Biochemist: Which surface does this nanobody cover on its target, a RelE/ParE family toxin of a type II toxin-antitoxin system from Fastidiosibacteraceae?

The target sequence is: MRNYKIKKFASESKHISDADLKETLNYFASLDDLGKQRYSLGGSLYKLKVATDNKGKSGSSRTIIVFSDGVVCYWVHCFKKNEKENFTKRELVDFKKLSSILLSLSDSDVQTLIADKKLFEVI

The starting nanobody is: QVQLVESGGGLVQVGGSLRLSCVVSGSISDIYIIGWYRQAPGKRREMVADIDQDGDTNYAGSVKGRFTISRDNAKKTSYLQMNNVKPEDTGVYYCRLTGPKAYWGQGTQVTVSS

Co-folded model of the target and the binder:
Amino acid sequence: MRNYKIKKFASESKHISDADLKETLNYFASLDDLGKQRYSLGGSLYKLKVATDNKGKSGSSRTIIVFSDGVVCYWVHCFKKNEKENFTKRELVDFKKLSSILLSLSDSDVQTLIADKKLFEVI
Amino acid sequence: QVQLVESGGGLVQVGGSLRLSCVVSGSISDIYIIGWYRQAPGKRREMVADIDQDGDTNYAGSVKGRFTISRDNAKKTSYLQMNNVKPEDTGVYYCRLTGPKAYWGQGTQVTVSS
């Protein structure tokens, strides 16, 4: 499954390793439909908790992803729990618009965005 | 080898209270979510509440403010406190362990009478 960060997420998530992102995605992708639905914001949008401490004692970062099962994940937003409790209807509409754009990208579009440093592969 | 056993179901009057318990036995991963689902006759099974390993909770809108989920990690037990019950709360309540492999309990009947 292809795995990318958008530029905004990369700047927001400097405290999170690519290994932690991959581990979180692997766990989420392993869940059945009910398990994935627990994290759903509607459409292809999900809110995931990424632990940044092996002990699990520090506050986890919250992330928004665009996810197409077995195909692709785009990490689009990173925030702390205490910074944002709920998204407004307007914010969710904006994320859904971004989701539609990202899911329409061809492989060549993705490579162009990577070359332009607007998209980064999670390695 | 993982088993979930629900208890505490029964008859309850409208406006009353009931407490359900779910005990998890067997070996489980470090990351688990314990949830409660319910199914009324002729309806799909729906999420009621869940709680993750950090104590973060989610509730269905229809039960928010009336039901409270909690967990005791030492006992591997989840509790669902049902207050101010309504006729629409009638159904079979199932405990679910969410993870790479999902596990379900056999269910406990809750019947709300007027």

Structural biologist: It covers a largely helical patch from Tyr27 to Tyr39, plus Lys49 on a strand and nearby basic residues. All structures and binding effects here are computed rather than measured. Numbering runs sequentially along each chain, without an antibody scheme.

Biochemist: The starting design is our parent sequence until a variant outranks it. What does I33Q/P100Q, in CDR1 and CDR3, do?

Structural biologist: It ranks far worse. The binder's Ile33 originally rests against target Arg38 and Tyr39, and its Pro100 against target Tyr27. The variant cannot be placed reliably, perhaps because polar glutamines replace that nonpolar packing poorly.

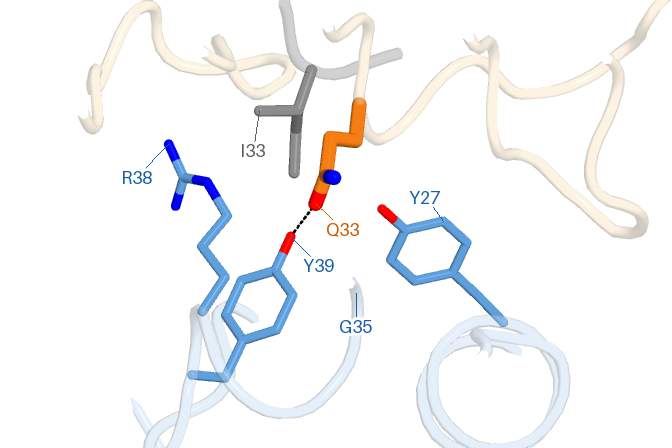
I33Q near target Tyr27, Arg38 and Tyr39, with the old side chain gray, the new one orange and target residues blue. The close-ups each come from a single predicted structure, whose polar contacts are dashed; some don't hold up in repeat predictions, and the text doesn't count them.

Biochemist: And I31Y/I33W/R96W/P100V, in the same loops?

Structural biologist: Predicted affinity falls sharply, and no dependable complex emerges. The mutations replace both binder residues lying against target Tyr27, Ile31 and Pro100. Tryptophan may crowd position 33, and it cannot reproduce the salt bridge from binder Arg96 to target Asp32.

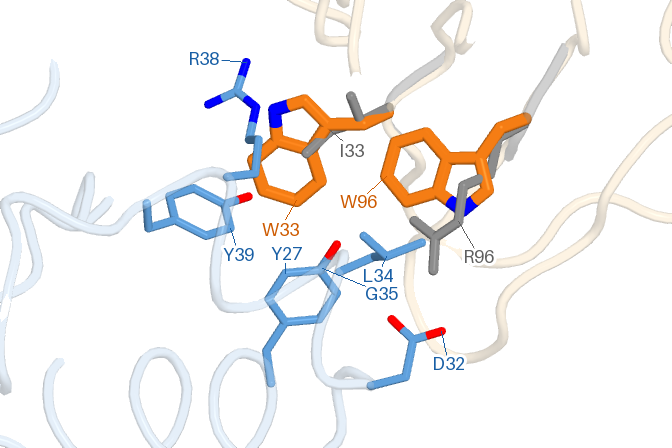
I33W/R96W laid onto the earlier pose, near target Asp32, Leu34, Arg38 and Tyr39.

Biochemist: What about D50E/D54Y in CDR2?

Structural biologist: This is predicted to diminish binding greatly. In the parent sequence, Asp50 and Asp54 form salt bridges with target Arg38 and Lys49, respectively. One acid lengthens and the other disappears, but the model is too uncertain to show which matters.

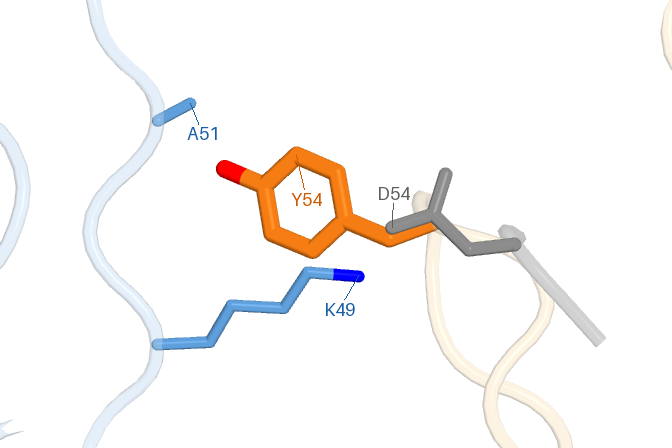
D54Y beside target Lys49 and Ala51.

Biochemist: How does I33V/A102V fare, in CDR1 and CDR3?

Structural biologist: It ranks worse, and the binder shifts. The shorter Val33 still meets target Arg38 but loses Tyr39, suggesting that reach matters. Binder position 102 only grazes target Asp32 with either side chain.

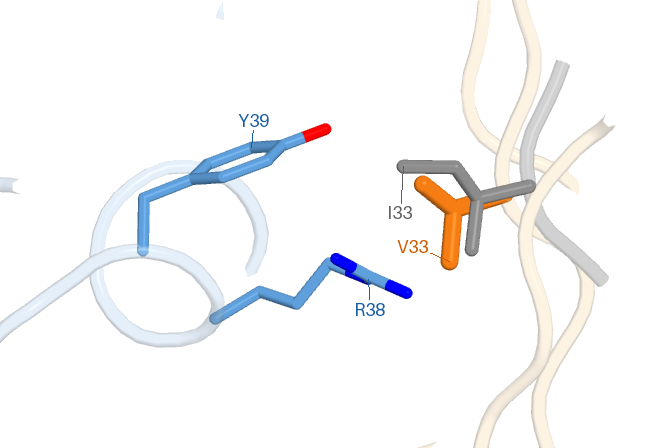
I33V beside target Arg38 and Tyr39.

Biochemist: What happens with T98I/P100D in CDR3?

Structural biologist: Predicted affinity is much lower, with no trustworthy arrangement. Binder Thr98 originally brushes target Tyr27, Leu31 and Gly35. Isoleucine adds bulk there, while aspartate puts a charge where proline met the Tyr27 ring, and either could be costly.

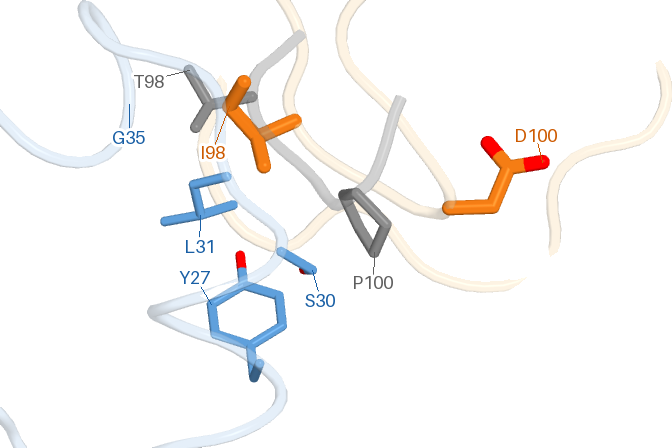
T98I/P100D laid onto the earlier pose, near target Tyr27, Leu31 and Gly35.

Biochemist: And I31R/N58K, in CDR1 and CDR2?

Structural biologist: Predicted affinity rises, making this the parent sequence. Arg31 keeps isoleucine's packing against target Tyr27 and adds a salt bridge to Glu23. Where Asn58 hardly reached target Arg38, Lys58 lies along it and hydrogen bonds to its backbone, despite their like charges. Both long side chains offer packing plus a polar tip, so either may contribute.

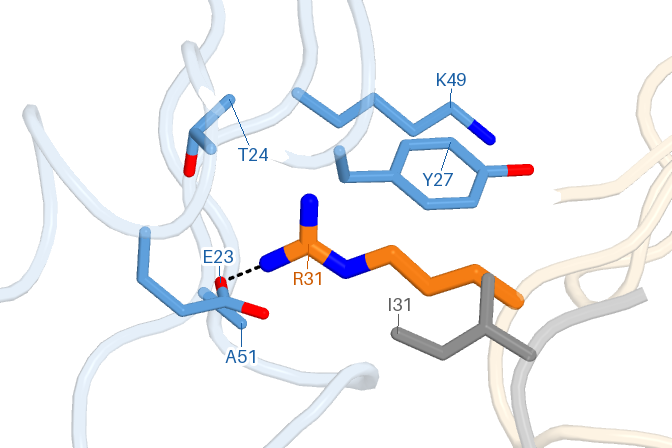
I31R near target Glu23, Thr24 and Tyr27.

Biochemist: What does D30V/I33M/D50E/G99V do across the three loops?

Structural biologist: It ranks far worse, and its placement is unresolved. Binder Asp30 had no stable partner, but Ile33 and Asp50 both met target Arg38, and Gly99 skimmed target Tyr27 and Leu31. Disturbing the fit around Arg38 or stiffening CDR3 could explain the loss.

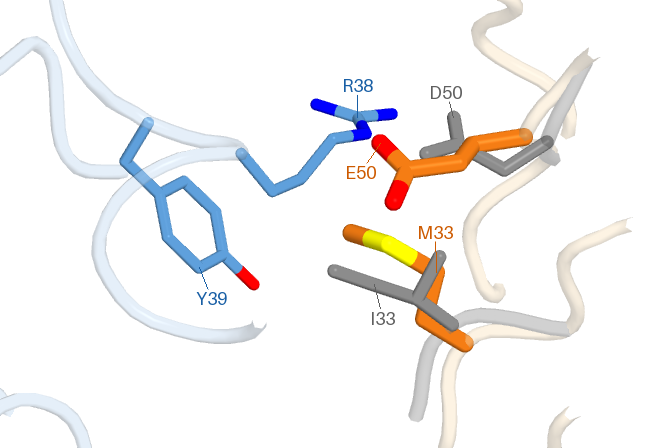
I33M/D50E laid onto the earlier pose, beside target Arg38 and Tyr39.

Biochemist: How about D30R/D54R?

Structural biologist: Predicted affinity falls steeply. Binder position 30 stays unengaged, while Arg54 gives up the salt bridge to target Lys49 and rests on Ala51. The binder moves and, despite some new contacts, its Asp52 and Asp56 lose bridges to target Lys49, Arg62 and Lys81 between them. This basic patch may repel the added positive charge.

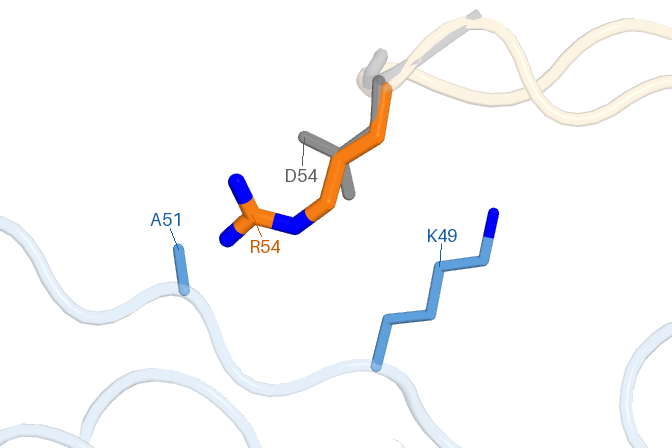
D54R near target Lys49 and Ala51, with the old binder laid onto the new pose.

Biochemist: And D54Q/D56Y, both in CDR2?

Structural biologist: That step is predicted to diminish binding severely, leaving no credible pose. Both binder aspartates paired with target Lys49, and Asp56 also with target Arg62 and Lys81. Neutralizing both probably sacrifices too much attraction.

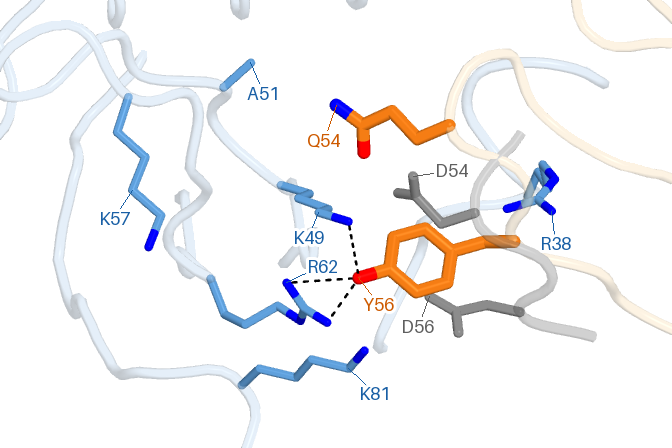
D54Q/D56Y near target Arg38, Lys49, Arg62 and Lys81.

Biochemist: What comes of D30E/R31S/T98P/P100V?

Structural biologist: It ranks much worse, with no settled structure for the complex. Serine cannot replace the salt bridge from binder Arg31 to target Glu23, and relocating a proline may reshape CDR3 beside target Tyr27.

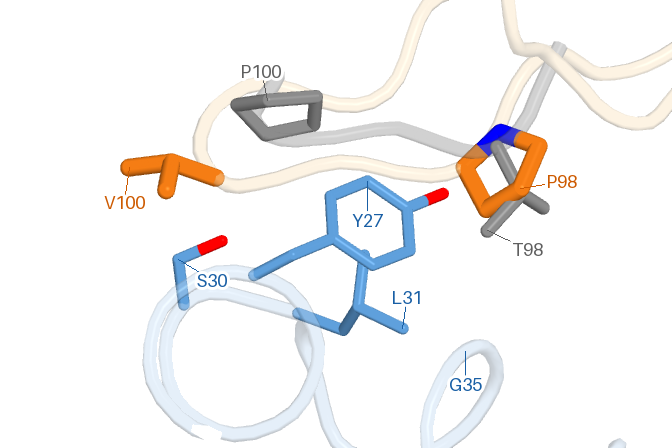
T98P/P100V laid onto the earlier pose, near target Tyr27, Ser30 and Leu31.

Biochemist: What about R31K/I33M in CDR1?

Structural biologist: Predicted affinity is far lower. Lys31 keeps the charge but scarcely reaches target Glu23 and Tyr27, suggesting that arginine's longer reach and flat end matter. Met33 retains target Arg38 but loses Tyr39.

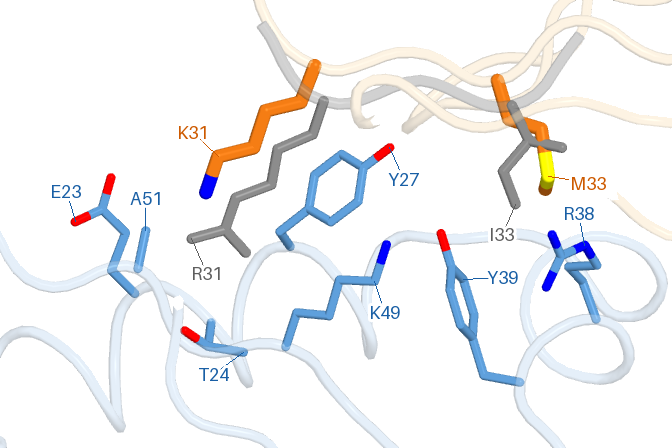
R31K/I33M near target Glu23, Tyr27, Arg38 and Tyr39.

Biochemist: How does I33L/Q53Y/T98S/P100N fare across the three loops?

Structural biologist: It is predicted to boost binding and becomes the parent sequence. Leu33 keeps target Arg38 and trades Tyr39 for Gly35. Tyr53 lays its ring against target Tyr27, where glutamine had no lasting contact. Ser98 replaces threonine's glancing contacts with hydrogen bonds to the side chain and backbone of target Asp32. Asn100 exchanges proline's Tyr27 packing for a backbone-to-backbone hydrogen bond with target Ser30.

Several CDR2 salt bridges to target Lys49 and Arg62 disappear, so they seem negotiable. No single mutation can take the credit.

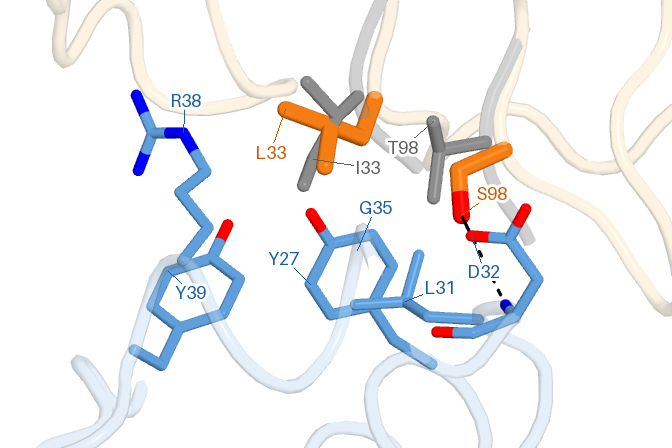
I33L/T98S near target Asp32, Gly35 and Arg38, with the old binder laid onto the new pose.

Biochemist: And L33V/D52E?

Structural biologist: Predicted affinity falls a long way. Val33 loses leucine's packing against target Gly35 and Arg38. Glu52 keeps aspartate's links to target Arg38 and Tyr39 and adds a bridge to Lys49, but binder Tyr53 loses its hold on target Tyr27. Extra salt bridges apparently cannot repay the lost fit.

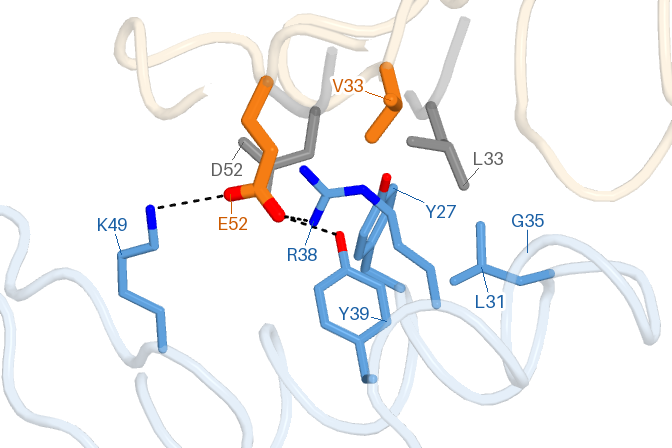
L33V/D52E near target Gly35, Arg38, Tyr39 and Lys49.

Biochemist: What does R31K/L33R/D52N/D54K do?

Structural biologist: It ranks far worse and yields no convincing complex. The binder loses acids that paired with target Arg38 and Lys49 while gaining positive charges beside those residues, so repulsion is plausible.

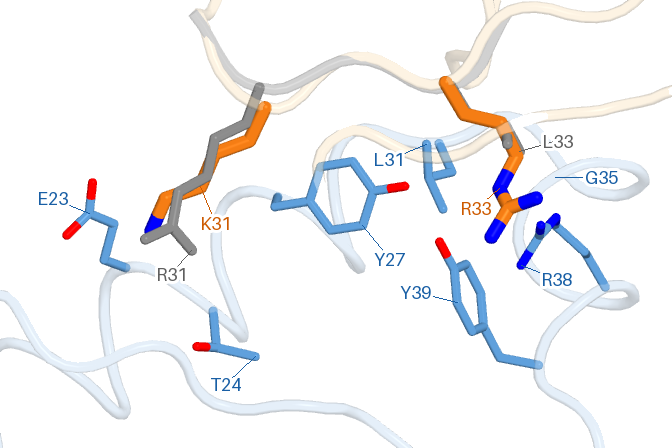
R31K/L33R laid onto the earlier pose, near target Glu23, Tyr27 and Arg38.

Biochemist: How about Y32V/K58D/S98H/A102T?

Structural biologist: Predicted affinity is much lower. Asp58 loses lysine's packing and backbone hydrogen bond with target Arg38, while CDR1 position 32 still only brushes target Tyr27. His98 keeps a hydrogen bond to target Asp32, though not to its backbone, and Thr102 gains one. Binder Arg31 and Arg96 also stop packing against target Tyr27 and Leu34, and these losses may outweigh the gains.

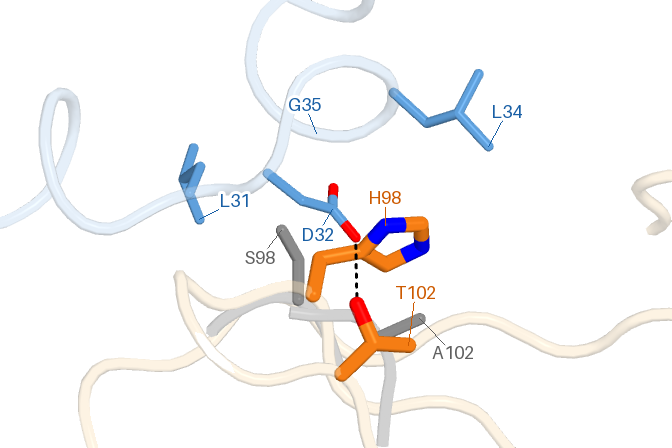
S98H/A102T near target Asp32, Leu34 and Gly35.

Biochemist: What happens with D54L/S98Y?

Structural biologist: It ranks better and is carried forward as the parent sequence. Leu54 loses the salt bridge to target Lys49 but stays against it, plausibly along its hydrocarbon stem. Tyr98 trades serine's hydrogen bonds to target Asp32 for packing against Leu34 and Gly35, where glycine's lack of a side chain may leave room for a ring.

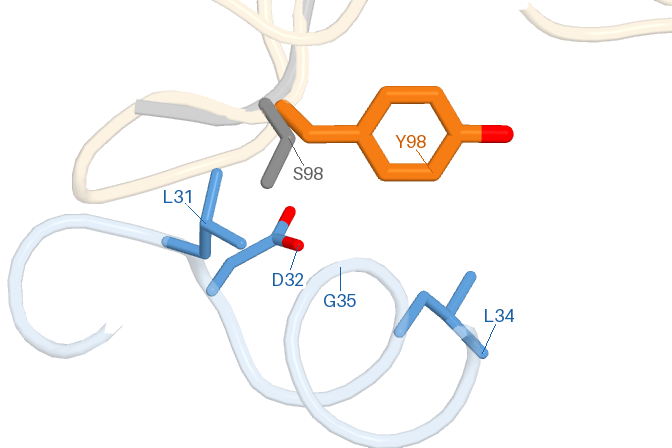
S98Y near target Asp32, Leu34 and Gly35.

Biochemist: And L33I/L54D?

Structural biologist: This pair is predicted to diminish binding greatly. Asp54 regains its bridge to target Lys49, but Ile33 swaps target Gly35 for Tyr39, and binder Gly99 loses a backbone hydrogen bond to target Asp32. Isoleucine's branching may fit poorly here, though the contacts do not fully explain so large a drop.

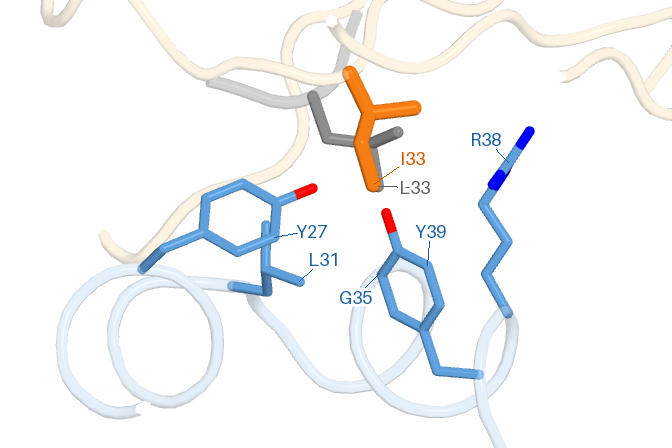
L33I near target Leu31, Gly35, Arg38 and Tyr39.

Biochemist: What about Y98K/N100R in CDR3?

Structural biologist: Predicted affinity falls. Lys98 loses tyrosine's packing against target Leu34 and Gly35. Arg100 keeps the backbone bond to target Ser30 and adds a hydrogen bond to Ala29 and a salt bridge to Asp69, but approaches the target's positive Lys36. Binder Lys58, Arg96 and Gly99 also lose contacts, so the new polar links seem insufficient.

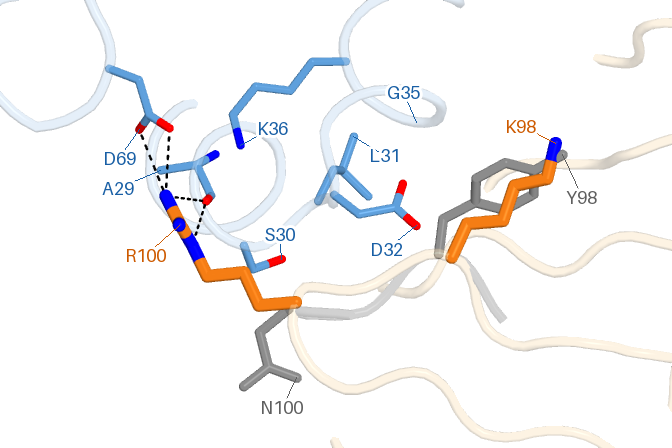
Y98K/N100R near target Ser30, Gly35, Lys36 and Asp69.

Biochemist: Which design ranks best overall?

Structural biologist: The one carrying I31R/I33L/Q53Y/D54L/N58K/T98Y/P100N. Its predicted affinity is far higher than the starting design's, and its interface is confidently modelled.

Its sequence is: QVQLVESGGGLVQVGGSLRLSCVVSGSISDRYLIGWYRQAPGKRREMVADIDYLGDTKYAGSVKGRFTISRDNAKKTSYLQMNNVKPEDTGVYYCRLYGNKAYWGQGTQVTVSS

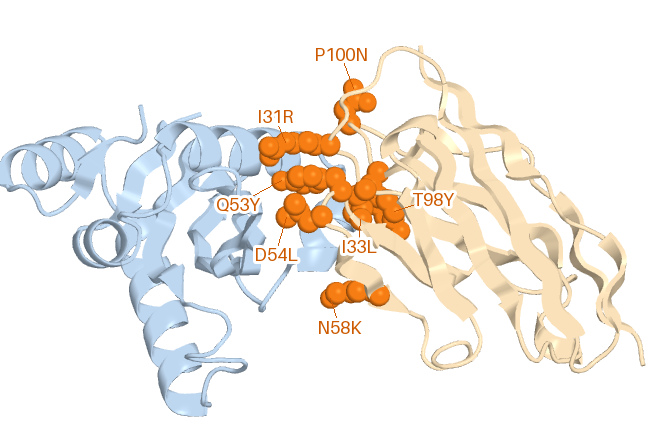
The final complex, with the target pale blue, the binder pale orange and side chains that differ from the start as orange spheres.

Biochemist: So what does this target want from a binder?

Structural biologist: Every step combines mutations, so individual preferences are inferences. The predictions favor close packing along the helical patch: Leu33 against target Leu31, Gly35 and Arg38, and tyrosines at 53 and 98 against target Tyr27 and Leu34. Leucine serves at 54, beside target Lys49.

They also favor matched charges, with binder Arg31 and Arg96 facing target Glu23 and Asp32, and binder Asp50 and Asp56 facing target Arg38. Hydrogen bonds complete the fit, from Asp52 to target Tyr39, Lys58 to the backbone of target Arg38, and the CDR3 backbone to target Ser30 and Asp32.

They disfavor variants that shrink position 33 to valine, replace Arg31, put a positive charge at 54, or give up packing for extra salt bridges.